A phenylalanine on a β-strand marked the binding site on the target, the chloroplast ATP synthase epsilon chain from Streptophyta. Around it lay aliphatic side chains, a few basic residues and a proline-containing loop.

Target sequence: MTLNLRVLSPNRVIWDSEVQEIIISTNSGQMGVLPNHVSLVTAVDIGVMKIRLNGKWSTMALMGGFAKIDKDRITILVNNAERDVDIDLQKAQETFRRAKACLVQAEGKRQVIEADVALKRARTLLEAINASPSDSN

Starting 70-residue minibinder: SSKKIKWRMVFEYDEDEGKWKLLFIDEDGNIYTPKEALQKLKEVPLDEDDEYYKELIEFIEAIIEKEQSR

Co-folded model of the target and the binder:
Amino acid sequence: MTLNLRVLSPNRVIWDSEVQEIIISTNSGQMGVLPNHVSLVTAVDIGVMKIRLNGKWSTMALMGGFAKIDKDRITILVNNAERDVDIDLQKAQETFRRAKACLVQAEGKRQVIEADVALKRARTLLEAINASPSDSN
Amino acid sequence: SSKKIKWRMVFEYDEDEGKWKLLFIDEDGNIYTPKEALQKLKEVPLDEDDEYYKELIEFIEAIIEKEQSR
């Protein structure tokens, strides 16, 4: 049994594969999706998606969006998604440090909210790398 | 010439309403609500190479429908 997973941006197909299971973060918590799931449309938080294929887990950083689920098809619409293996660790660490600095310097509610979102995005890239299947090191 | 709009989605926090808003931004920096973006997408003639454009339209329609049911 497999899911047909498509990850889209408004401009292109980012990922298209058959997988066994995914786990995504929604506004109501984490959600596991297996084949023949009930139909729904839900917001997807900035976070790590876990993907199971051939008995192995991998990760993808999602920068927020929506998921549309119908039976054994799931389509995720995001601006960007990055597989753990494609993330540049050094750039992600720099982005995280910059986002933290912006939060420290933020004044007023708008700047704090924008800095928090930037920090969450940067943290998600790092989490995708660290959440690789072996939990190594 | 063949001009495709390159969209970005933005979730922007609305302090007055206390919730996130979904917005779309084109290449020129123009900002659209989901309904406005949908209208712009439907104005572009589709051909056989625009399958993901059709899927994008259907997805945005589903998002709008979910929001209106609230």

That phenylalanine, target F66, met F11 and L22 from the binder's strands and F59 and I63 from its second helix. Binder M9 lay against target P10 and L77 to N79, while binder W7 and Y52 reached target N11. Each round mutated the parent sequence, meaning the best binder so far. All structures and binding changes described here were computational predictions, not experimental observations.

## Round 1: K66I

K66I, in the second helix, left predicted binding about the same. Isoleucine still touched target V41 but lost lysine's hydrogen bond to that residue's backbone, suggesting that the bond was dispensable. The mutation was not kept.

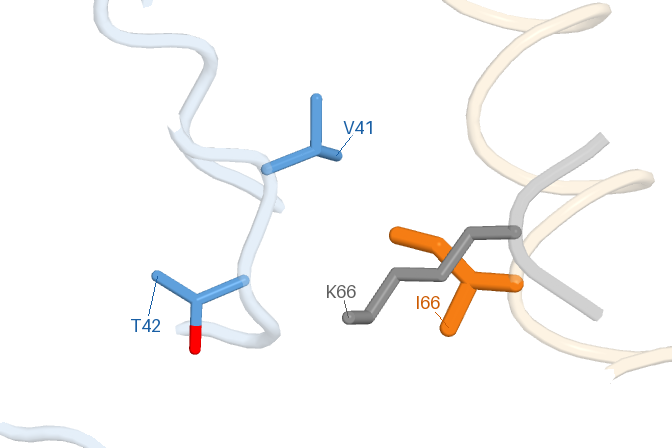
K66I near target V41 and T42, with the old side chain in gray, the new one in orange and target residues in blue. In every panel, a dashed line is a polar contact in that particular model; the text counts only contacts that most of the models share.

## Round 2: I63M

The predicted effect of I63M was neutral, and the parent sequence stayed unchanged. Both helix side chains rested on target F66, which apparently accepted either hydrophobic shape.

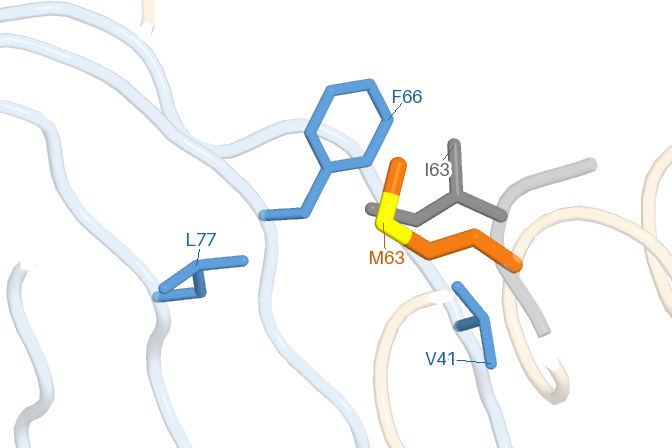
I63M with target V41, F66 and L77.

## Round 3: Y52H

Y52H, in the second helix, was predicted to improve binding greatly and was carried forward. Tyrosine had touched target N11 and R12 and hydrogen-bonded to the N11 backbone. Histidine bonded instead to the backbone of S9 and R12, and extended the packing to L8 and V13. Its smaller ring, with two nitrogens available for hydrogen bonding, probably fitted this turn of the target better.

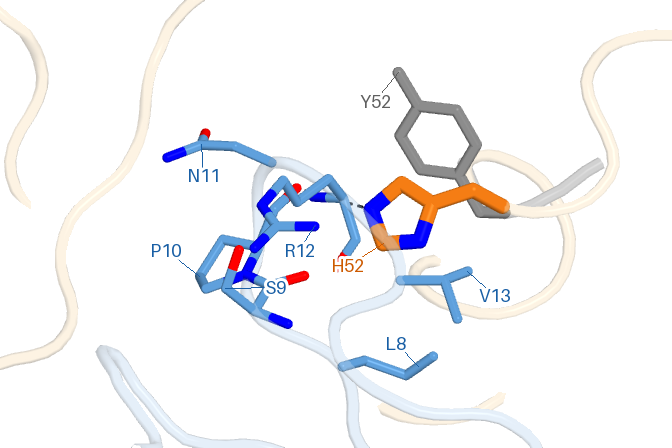
Y52H with the target segment from L8 to V13.

## Round 4: A62I

A62I ranked worse and was dropped. The larger helix residue kept alanine's contact with target K68 and added V41, so the contacts alone did not explain the decline.

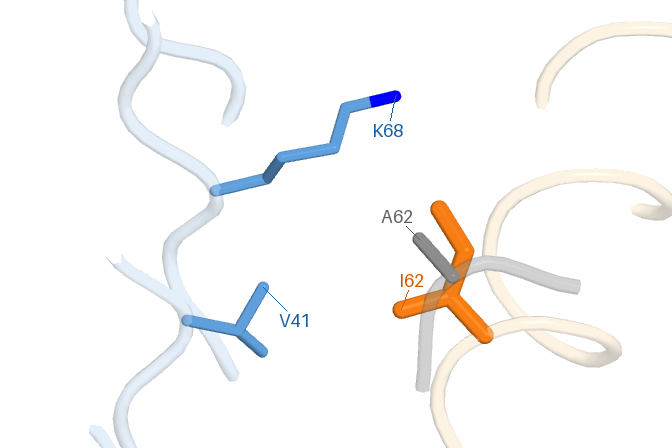
A62I with target V41 and K68.

## Round 5: M9H and E55H

Together, M9H and E55H were predicted to impair binding. On the first strand, H9 only grazed target N79, giving up methionine's backbone hydrogen bond there and its packing against P10, L77 and V78, although binder V10 took over some of these contacts. In the helix, H55 replaced a salt bridge to target R6 with a hydrogen bond. Either loss could have mattered, and neither mutation was kept.

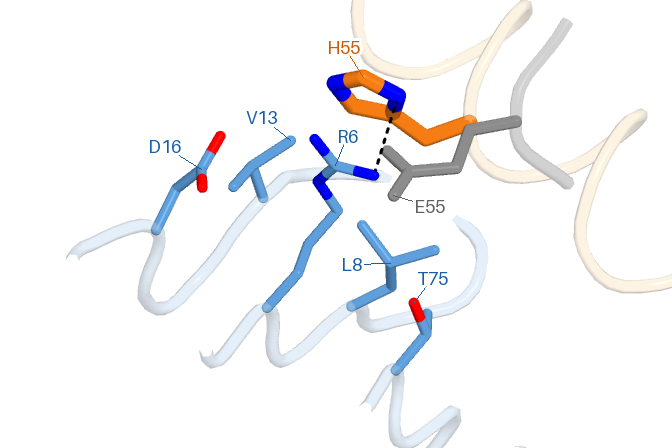
E55H with target R6, L8 and T75.

## Round 6: L22M

L22M, on the second strand, was disfavored by the calculation. Methionine touched target F66 just as leucine had, leaving no evident cause, and leucine was retained.

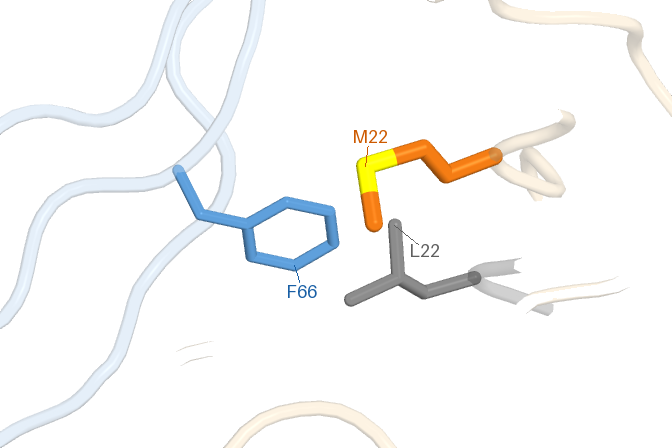
L22M beside target F66.

## Round 7: L22F and E55L

The variant carrying L22F and E55L was predicted to bind more weakly and was discarded. Binder F22 reached target L77 as well as F66. Binder L55 still touched target R6 but lost the salt bridge and the contacts with L8 and T75. Binder E51 formed a replacement bridge, so lost charge pairing was an uncertain explanation.

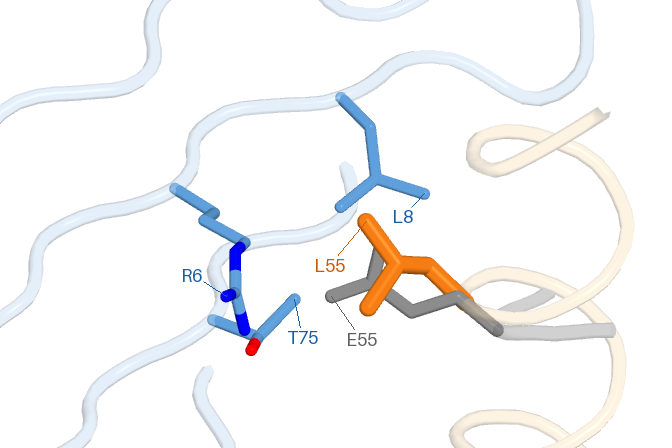
E55L with target R6, L8 and T75.

## Round 8: W7L

W7L, in a binder loop, ranked better and joined Y52H in the parent sequence. Leucine preserved the backbone hydrogen bond to target N11 but gave up tryptophan's contact with P10. Binder K6 and R8 now touched target N11 and N79, respectively, while binder M9 left target P10 and binder F11 left target G65. Removing the bulky ring may have let the loop settle more comfortably.

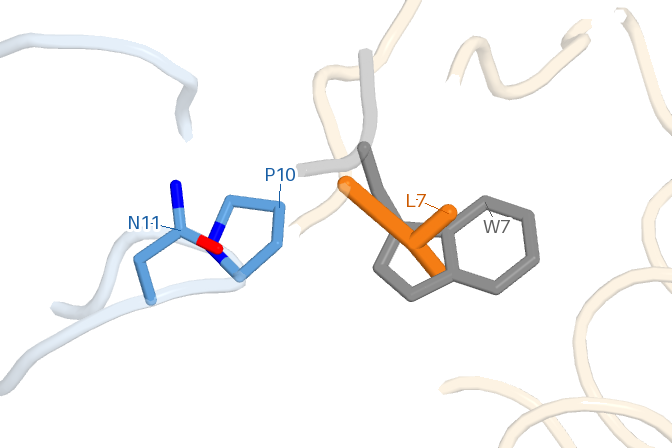
W7L beside target P10 and N11.

## Round 9: L7F and F59E

The predicted effect of L7F with F59E was negative, and both were dropped. Binder F7 regained the contact with target P10. In the helix, F59 had spanned target F66 to K68 and T75 to L77, whereas glutamate reached only T75 and L77. Placing a charge on this largely nonpolar patch was a plausible cost, though the pair did not separate the two effects.

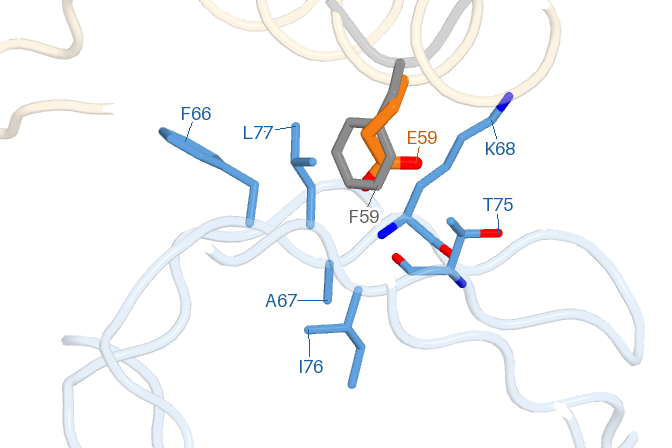
F59E with target F66 to K68 and T75 to L77.

## Round 10: P45A

P45A ranked about level with the parent sequence and was not adopted. Neither residue at this loop position made lasting contact with the target, consistent with the neutral result.

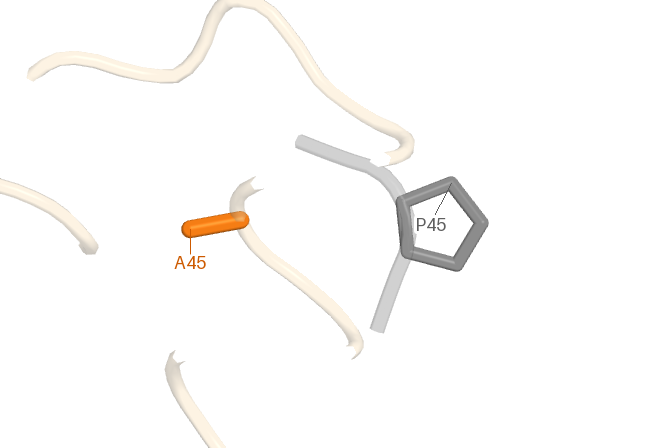
P45A, with the old binder overlaid on the new pose and no target residue near enough to draw.

## Round 11: F59D

F59D was predicted to weaken binding and was rejected. Of the ring's broad footprint, aspartate retained only target T75, and binder E55 lost its contact with target L8. A short, charged side chain probably could not cover the hydrophobic strand surface.

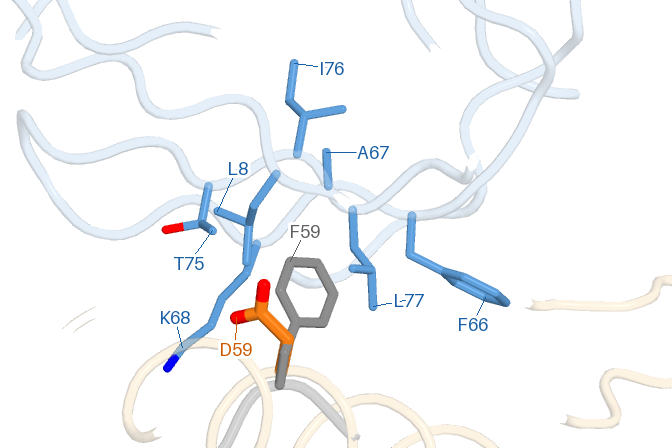
F59D with target L8, F66, K68, T75 and L77.

## Round 12: M9Q

M9Q ranked far worse, so methionine stayed. Glutamine kept the backbone hydrogen bond to target N79 and added a bond to the L77 backbone, but no longer touched V78. The extra bond apparently did not repay the cost of putting a polar amide in place of a nonpolar chain.

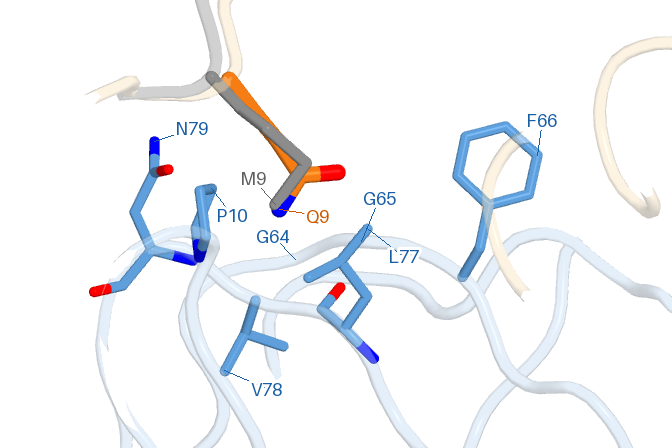
M9Q with target P10, F66, L77, V78 and N79.

## Round 13: H52S

H52S was disfavored by the calculation and set aside. Histidine had contacted target L8 and P10 to V13, whereas serine merely brushed V13 and lost the bonds to the S9 and R12 backbone. Polarity without sufficient reach seemed inadequate here.

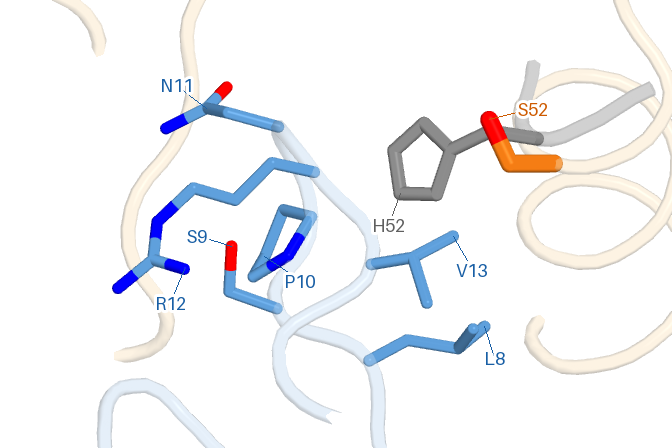
H52S with target residues L8 to V13.

## Round 14: F59E

F59E alone was predicted to impair binding and was not kept. The contacts again shrank to target T75 and L77. Glutamate was thus unfavorable even without L7F, supporting the inference from aspartate that this patch disfavored an acidic group.

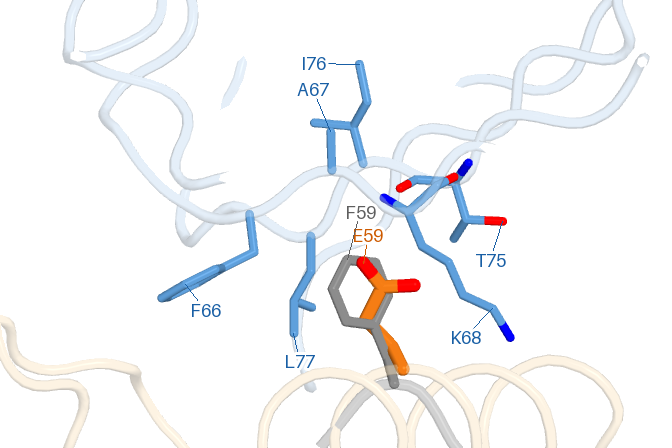
F59E with target F66, K68, T75 and L77.

## Round 15: K6V and A62Y

Combining K6V and A62Y had a strongly negative predicted effect, and the pair was discarded. In the binder loop, V6 nearly lost lysine's contact with target N11. Binder Y62 added target V41 to the existing K68 contact, as isoleucine had. Bulk at position 62 may again have been unwelcome, but its share of the penalty was unresolved.

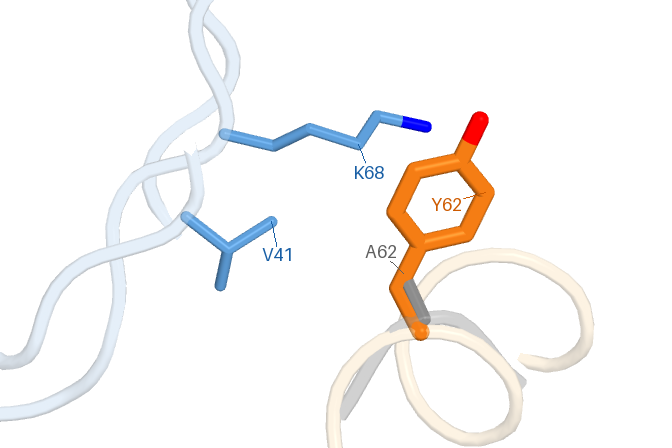
A62Y with target V41 and K68.

## Round 16: M9T

The M9T variant was predicted to bind much more weakly and was dropped. Threonine kept methionine's contacts with target L77 to N79, adding P10 and another hydrogen bond to N79. These contacts did not account for the result, although a short, branched residue might have filled the space less well.

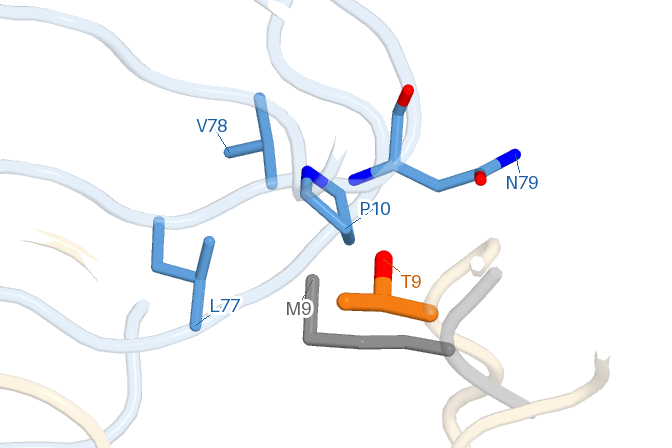
M9T with target P10, L77, V78 and N79.

## Round 17: M9V

M9V was strongly disfavored and left out of the parent sequence. Valine touched target P10 as well as L77 to N79, but lost the backbone hydrogen bond to N79. Since valine is nonpolar too, methionine's length and flexibility probably mattered alongside its hydrophobicity.

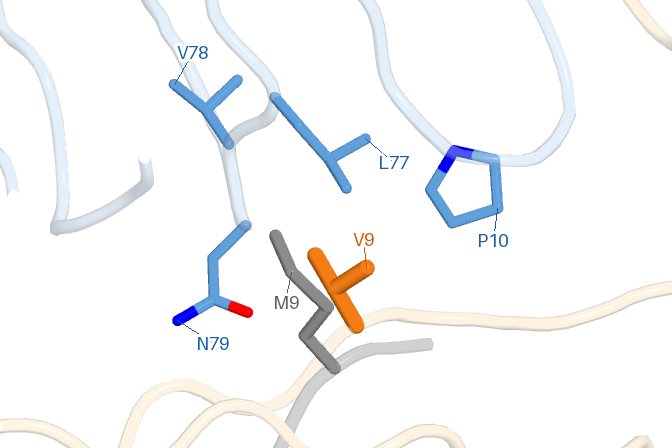
M9V with target P10 and L77 to N79.

## Round 18: H52L and K66L

H52L with K66L ranked worse and was not retained. Binder L52 still lay against target L8, N11 and R12, but could not make histidine's hydrogen bonds. Binder L66 lost the bond to the target V41 backbone while spreading onto T42 and F66. Given the earlier neutrality of K66I, position 52 was the likelier cause, though this was not isolated.

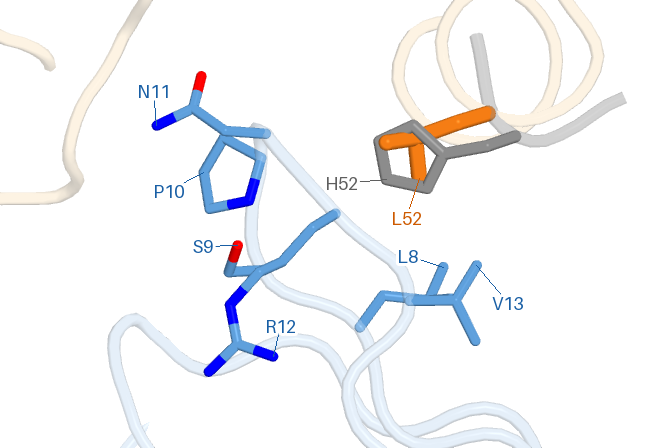
H52L with the target stretch from L8 to V13.

## Round 19: F59I and K66R

F59I and K66R together were predicted to improve binding, and both were kept. Binder I59 covered less than phenylalanine had, touching target K68, T75 and L77, but remained nonpolar, unlike the acidic replacements. Binder R66 preserved lysine's packing and hydrogen bond at target V41. No new contact explained the gain, and neither mutation could be credited alone.

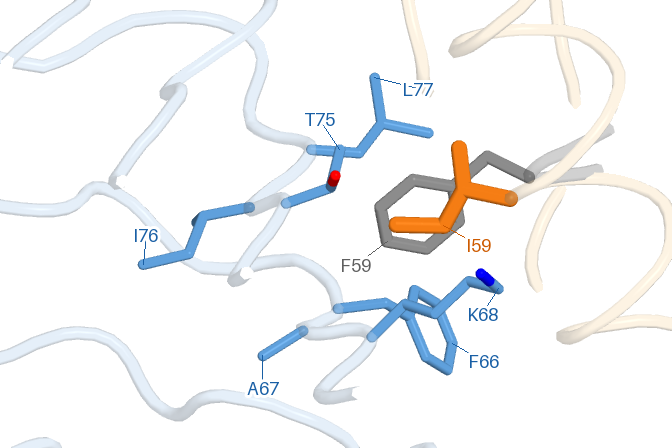
F59I with target F66, K68, T75 and L77.

## The resulting binder

The best design carried W7L, Y52H, F59I and K66R. It ranked far better than the starting design, and its interface was predicted with confidence.

Final sequence: SSKKIKLRMVFEYDEDEGKWKLLFIDEDGNIYTPKEALQKLKEVPLDEDDEHYKELIEIIEAIIEREQSR

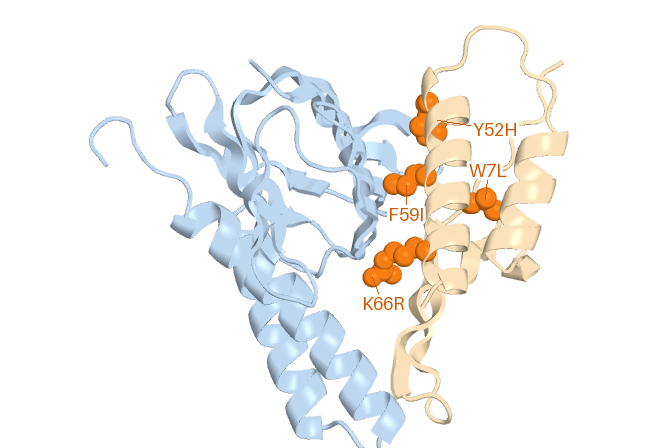
The final complex, with the target in pale blue, the binder in pale orange and the mutated side chains as orange spheres.

The predictions most clearly favored two binder residues: methionine at position 9, lying along target L77 to N79, and histidine at 52, hydrogen-bonded to the backbone of target S9 and R12. Hydrophobic residues completed the core, with binder F11, L22 and I63 on target F66, and binder L56 and I59 on target L77. At the edges, the favored design had leucine rather than tryptophan at 7, glutamate at 55 paired with target R6, and arginine at 66 against target V41, the last tested only alongside I59.

The calculation disfavored acidic residues at binder position 59, polar or short branched residues at 9, methionine at 22, and replacements for histidine at 52 or the small alanine at 62. Additional contacts alone were no reliable sign of tighter predicted binding.